The binder covers a surface of a bacterial CENP-V/GFA domain-containing protein where a helix, several strand residues and neighbouring loops come together. Nonpolar side chains lie there alongside polar and positively charged ones.

The target sequence is: MTAPYTGRCQCGQVRYEIRAEPLTVYACHCRECQRQSASAFGMSMPVPRAAVILLQGTPKQWSRTSDSGREVVCFFCGECGTRLFHNPTRNPQITNIKPGTLDDTRELRAVGNLWIRSAQPWIHCSEETLNYQGQPTPEEYSQLLDKFSLQMPVREE

The starting design, a minibinder of 66 residues, is: PMTGSEIIAEIARRGRAKGMSRAEIARFQRDFMASLFLAVIRDDDSDYDPDDLLQETARKYLAQLS

The two are predicted to dock like this:
Amino acid sequence: MTAPYTGRCQCGQVRYEIRAEPLTVYACHCRECQRQSASAFGMSMPVPRAAVILLQGTPKQWSRTSDSGREVVCFFCGECGTRLFHNPTRNPQITNIKPGTLDDTRELRAVGNLWIRSAQPWIHCSEETLNYQGQPTPEEYSQLLDKFSLQMPVREE
Amino acid sequence: PMTGSEIIAEIARRGRAKGMSRAEIARFQRDFMASLFLAVIRDDDSDYDPDDLLQETARKYLAQLS
């Protein structure tokens, strides 16, 4: 995968471009990610926030604030409902792209699985991926970033 | 204080001045963003200012290009 990447909602009214390489790509099997994706798991592709450009349309927002005051602002198409990306308030330099919304997913590959203790029982997580029972520690997040970086093609000048 | 975008641009300017290739600069910029991402995770339970983490991380990375 090489930047730039483009993506859109299901109806095509909201379109975006990503002008930087992702930090990593992972699947999360926690119950909330199952709900938000309406699927067996949700996927996240963290990218620099400044690299995410809206090319067309304006998504709607929804947020949830925990008792500690931490929130994630979720963006979705107001016409078709497609969840596009999430902005964690605690890390304003990052946007978590929902990578199923990319225009080209042929080379999209998660390097890790989070919260496999909550995974649906029929899901098989490969031994070639980093598989964590719950929330990764900072050191385990570093592994996700390193594994993704090792799989990226070397760019020639 | 610099914004995230300004820090990314400054890395490129200093990298070019040191003779780094475009690929090397892009890798350094990614490493900066990765370091910032991990710093936020490491300090998750602390009362931190995201701008202070940004500036501290930027200081470390820009110093390598002095």

The binder's second helix makes most of the contacts, with further ones from the following loop and third helix. All structures are computed, and each outcome reflects a prediction about the interface, not a measured affinity. Every variant is made from, and compared with, the best design so far, called the template.

## Variant 1: R30P

R30P, in the second helix, is predicted to weaken binding greatly. The arginine lies against target L23 and hydrogen-bonds to the backbone of target L23 and L145, bridging a loop and a helix. With proline, the binder cannot be placed reliably. Proline offers neither hydrogen bond and probably distorts its own helix too.

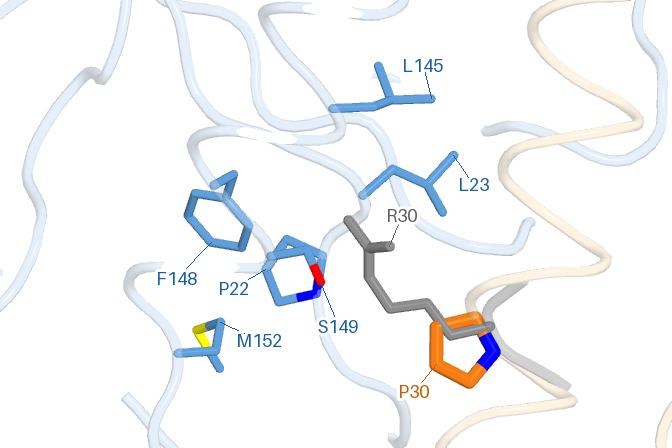
R30P near target L23, L145 and S149, with the old side chain gray, the new one orange and target residues blue. Here and below, any dashes link polar atoms that lie close in one sampled model; only those that persist from model to model count as bonds in the text.

## Variant 2: R27S and M33L

Together, R27S and M33L are strongly disfavored by the calculation. On the template's second helix, R27 only grazes target S149, whereas M33 rests on target P48 and Q93. The variant yields no dependable complex. Branched leucine may fit less well than flexible methionine, but the two changes cannot be separated.

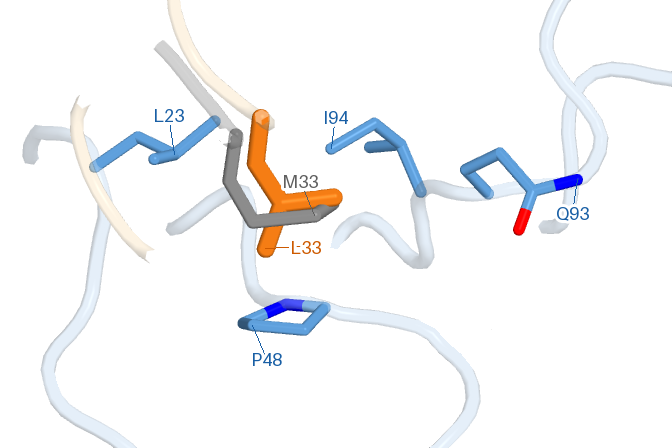
M33L among target L23, P48, Q93 and I94.

## Variant 3: A23V

A23V leaves predicted binding essentially unchanged, and the template stays. This alanine, early in the second helix, has no lasting contact with the target, and valine merely brushes target R155. The position seems too peripheral for a little extra bulk to matter.

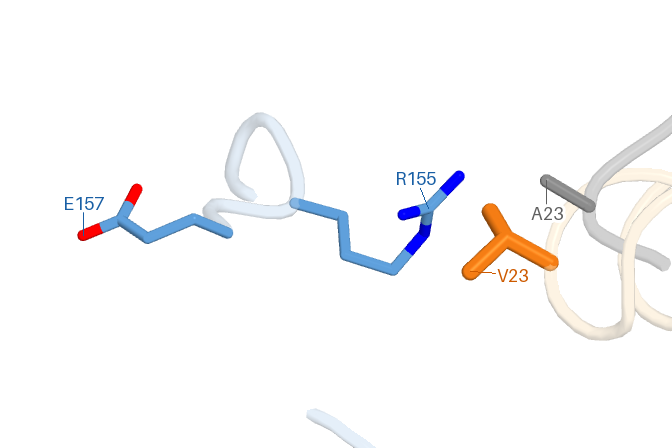
A23V with target R155 and E157.

## Variant 4: A34L

The A34L variant is predicted to bind much more weakly. The alanine, midway along the second helix, just reaches target L23 and L145, while leucine leaves the binding arrangement uncertain. Although these neighbours are nonpolar, there is probably too little room for the larger side chain.

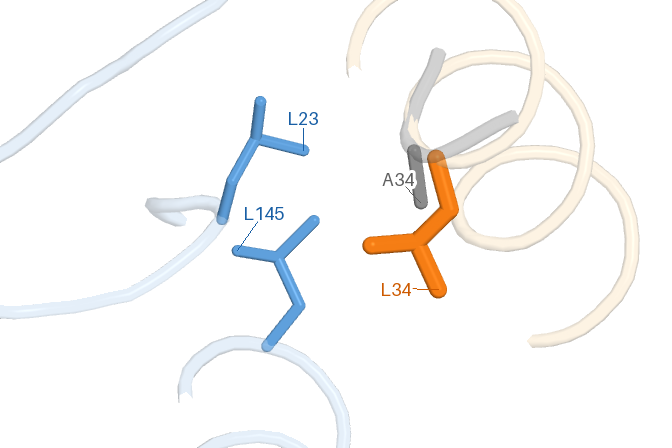
A34L beside target L23 and L145.

## Variant 5: A26G and L36K

Combining A26G and L36K in the second helix is predicted to impair binding severely. Binder A26 has no persistent target partner, and L36 sits against target Q93; the variant cannot be positioned with confidence. Glycine may loosen the helix, lysine may bring charge into a partly covered site, or both may contribute.

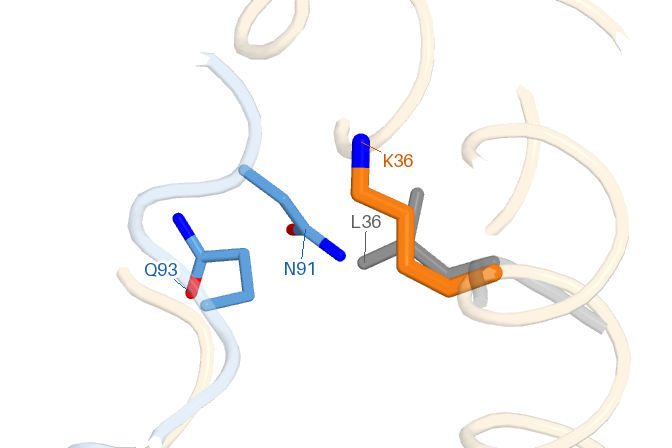
L36K near target N91 and Q93.

## Variant 6: Y48A

Y48A, in the loop after the second helix, is predicted to strengthen binding greatly and becomes part of the template. Tyrosine lies against target R90 and hydrogen-bonds to its backbone. Alanine gives up those contacts and instead bonds to R90 through its own backbone. Removing the ring plausibly lets the two loops settle together more comfortably.

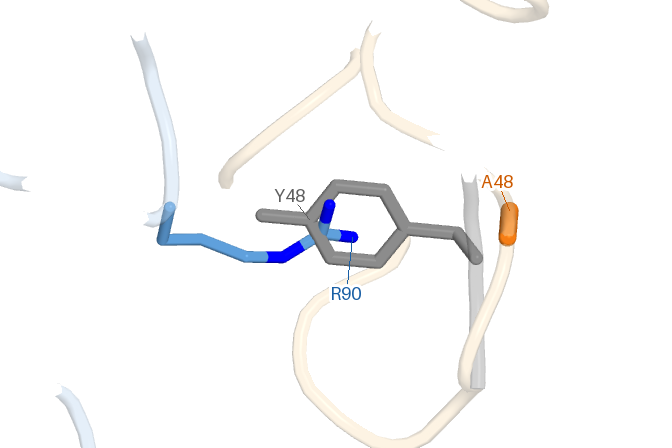
Y48A next to target R90.

## Variant 7: R42F

The calculation strongly disfavors R42F. Near the end of the second helix, the arginine leans on target P138, and with phenylalanine no trustworthy placement emerges. A rigid ring may suit this spot less than a flexible, charged side chain, although the proline contact alone does not explain so large a loss.

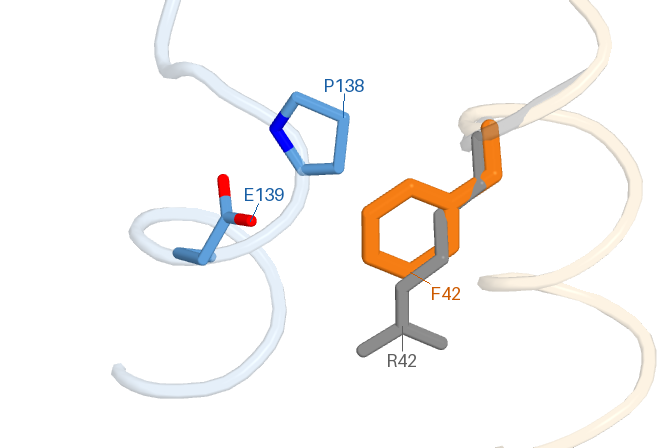
R42F with target P138 and E139.

## Variant 8: L38N

With L38N, the binder is predicted to bind far more weakly. This second-helix leucine nestles against Y141, S142 and L145 on the target helix, whereas the asparagine variant has no well-defined bound position. A shorter, polar amide is likely a poor match for that largely nonpolar patch.

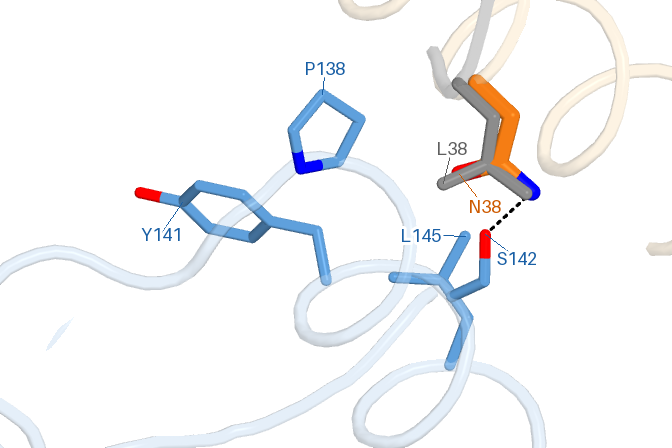
L38N facing target P138, Y141, S142 and L145.

## Variant 9: G4V and D44E

G4V in the first helix, paired with D44E at the end of the second, is predicted to weaken binding. Valine packs against target Q93, which glycine hardly reaches, and glutamate forms a salt bridge with target R70 in place of the hydrogen bond from the aspartate's backbone. Meanwhile, binder M33 and L54 both lose their packing on Q93. Valine may displace these better-placed partners, though neither change is tested alone.

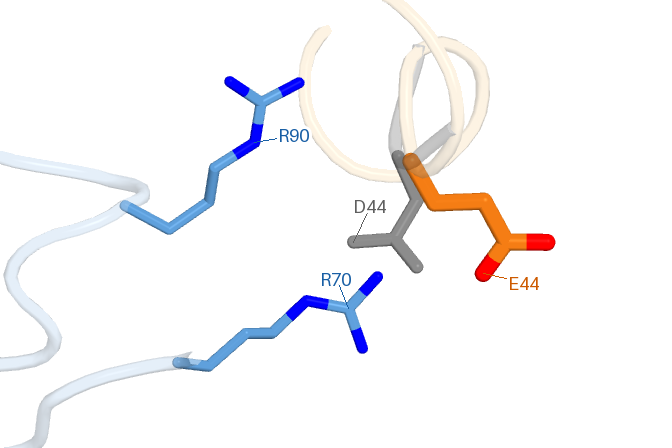
D44E near target R70 and R90.

## Variant 10: P50W

P50W is predicted to impair binding sharply. The proline, at the beginning of the third helix, sits against target P92; with tryptophan, no reliable complex is obtained. The bulky indole probably crowds the target loop, and the binder may also miss proline's constraint on its backbone.

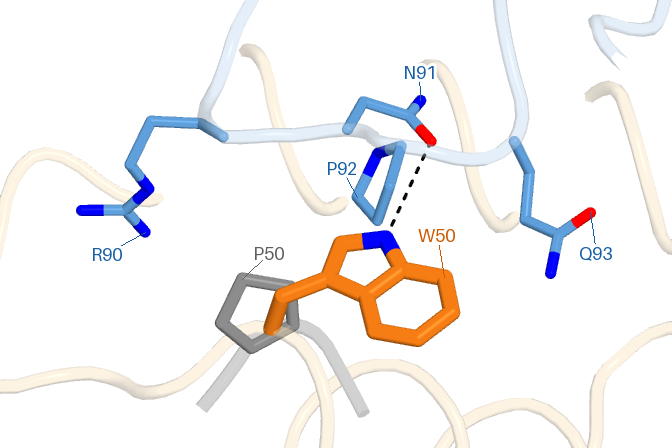
P50W alongside target R90, N91, P92 and Q93.

## Variant 11: R22Y and R42V

The pair R22Y and R42V, near opposite ends of the second helix, is heavily disfavored by the calculation. Tyrosine loses the contact that R22 makes with target E157, while valine preserves the packing on target P138. The lost contact or the removal of two positive charges could be responsible, and the share of each change is unknown.

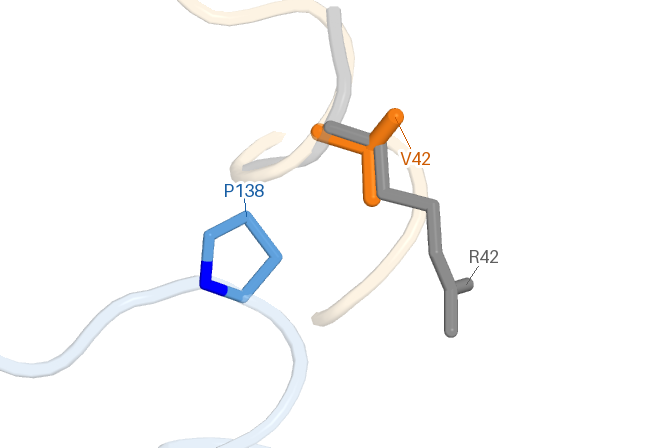
R42V beside target P138.

## Variant 12: L38V

The variant carrying L38V is predicted to bind more weakly. Valine keeps the contact with target S142 and picks up P138, but no longer packs on Y141 or L145. Taken with L38N, this suggests that the position needs leucine's reach as well as its nonpolar character.

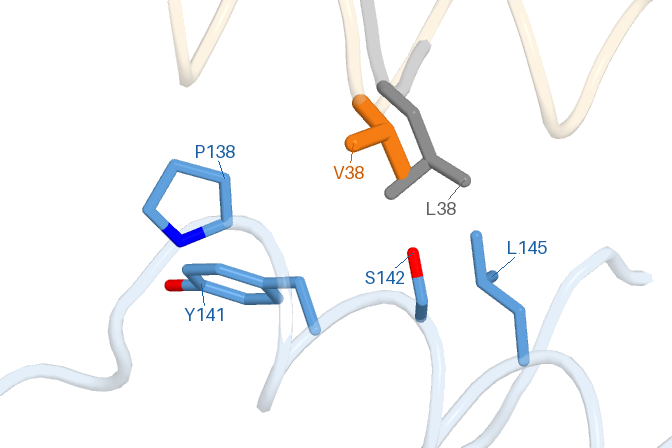
L38V with target P138, Y141, S142 and L145.

## Variant 13: S5A and D43H

S5A and D43H are together predicted to improve binding, and both pass into the template. In the first helix, serine and alanine alike only skim target A50. Late in the second, histidine retains the aspartate's backbone hydrogen bond to target R90 but lacks its salt bridge. These contacts do not explain the gain, which cannot be assigned to either change.

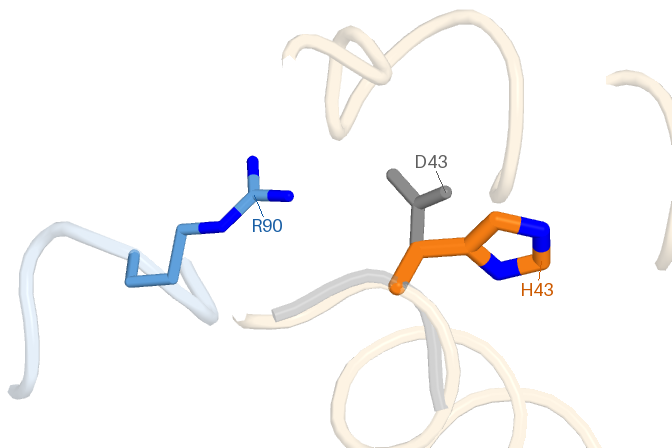
D43H next to target R90.

## Variant 14: M33T

M33T is predicted to weaken binding substantially. Methionine spans target P48 and Q93, whereas threonine contacts P48 and L23 and lets go of Q93. Its short, β-branched side chain probably fills the space poorly and is also less suited to a helix.

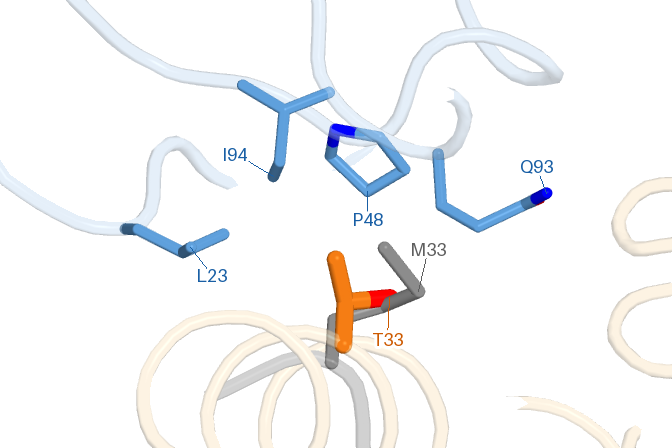
M33T among target L23, P48, Q93 and I94.

## Variant 15: L36V and D47G

With L36V and D47G, the binder is predicted to bind more tightly, making this the new template. Valine maintains leucine's packing on target Q93, and the loop glycine lightly touches target R90, where aspartate has no stable contact. Elsewhere, binder R27 gains hydrogen bonds to the side chain and backbone of target S149, and binder A34 settles onto target L145. The pair may allow a small repositioning of the second helix, though which change matters is unresolved.

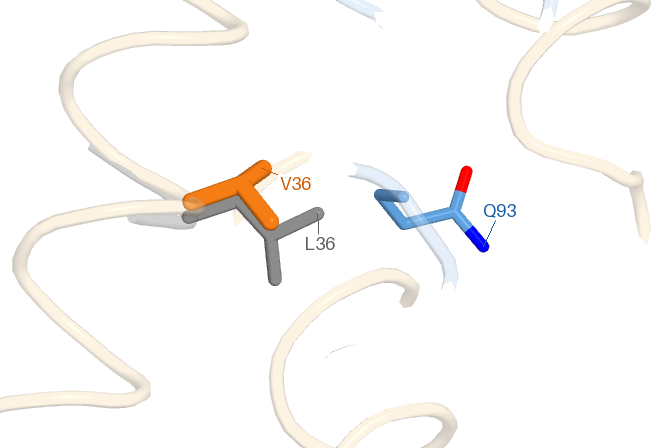
L36V beside target Q93.

## Variant 16: L54G

L54G, in the third helix, is strongly disfavored by the calculation. Leucine rests on target Q93, which glycine scarcely reaches. Other packing disappears too: binder M33 loses target Q93, binder F37 loses target P46, and binder L38 loses target Y141. The leucine therefore appears to brace the wider interface.

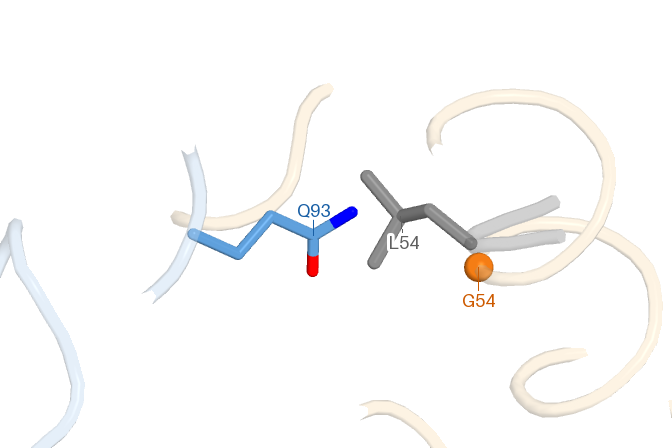
L54G near target Q93.

## Variant 17: H43E

H43E makes no appreciable difference to predicted binding, so the template keeps histidine. Both residues hydrogen-bond to target R90 through their backbone, which may explain the tolerance. Since glutamate restores a negative charge at little apparent cost, charge removal is an unlikely explanation for the result with S5A and D43H.

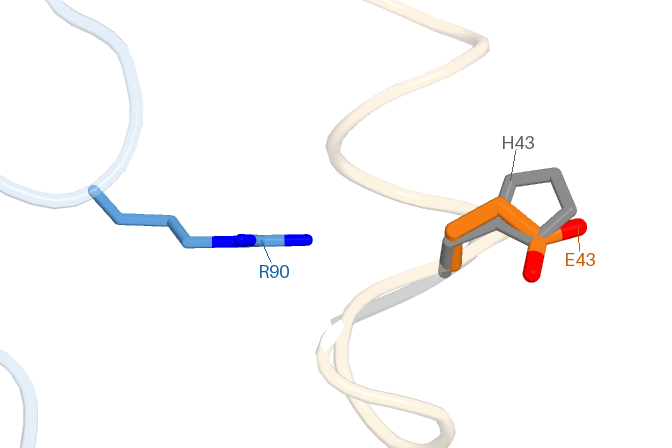
H43E with target R90.

## What the target asks of a binder

The best design overall is variant 15, which carries S5A, L36V, D43H, D47G and Y48A. It is predicted to bind much more tightly than the starting design, and its interface is modelled with confidence.

Its sequence is: PMTGAEIIAEIARRGRAKGMSRAEIARFQRDFMASVFLAVIRHDDSGADPDDLLQETARKYLAQLS

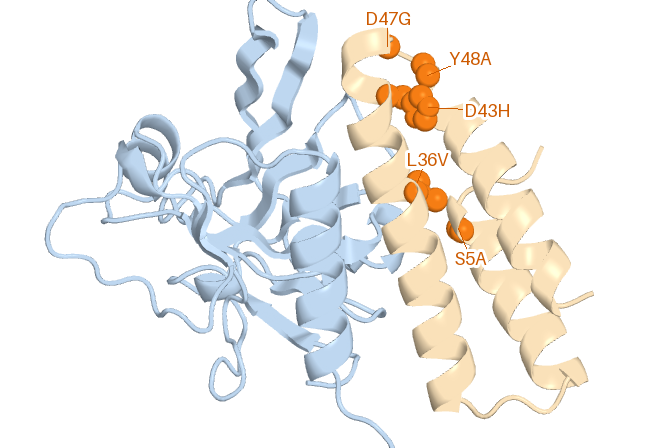
The final complex, with the target pale blue, the binder pale orange and side chains that differ from the start as orange spheres.

The predictions favor a closely fitted, largely nonpolar face on the second helix. Binder F37, never varied here, contacts target L23, P46, I94, Y141 and L145, while binder L38, I41 and R42 lie along the target helix. The preferred side chains are a long, flexible methionine at 33, a small alanine at 34, leucine at 38 and arginine at 42.

Polar contacts flank this face. At one end, binder R30 bonds to the target backbone and R27 to target S149. At the other, binder D44 forms salt bridges with target R70 and R90, and the backbones of binder residues 43 and 48 bond to R90, with alanine favored over tyrosine at 48. Binder P50 covers target P92, and nonpolar V36 and L54 join M33 around target Q93.

The calculations argue against proline at binder position 30, bulky replacements at 34 or 50, an aromatic ring at 42, and shorter or more polar side chains at 33, 38 or 54.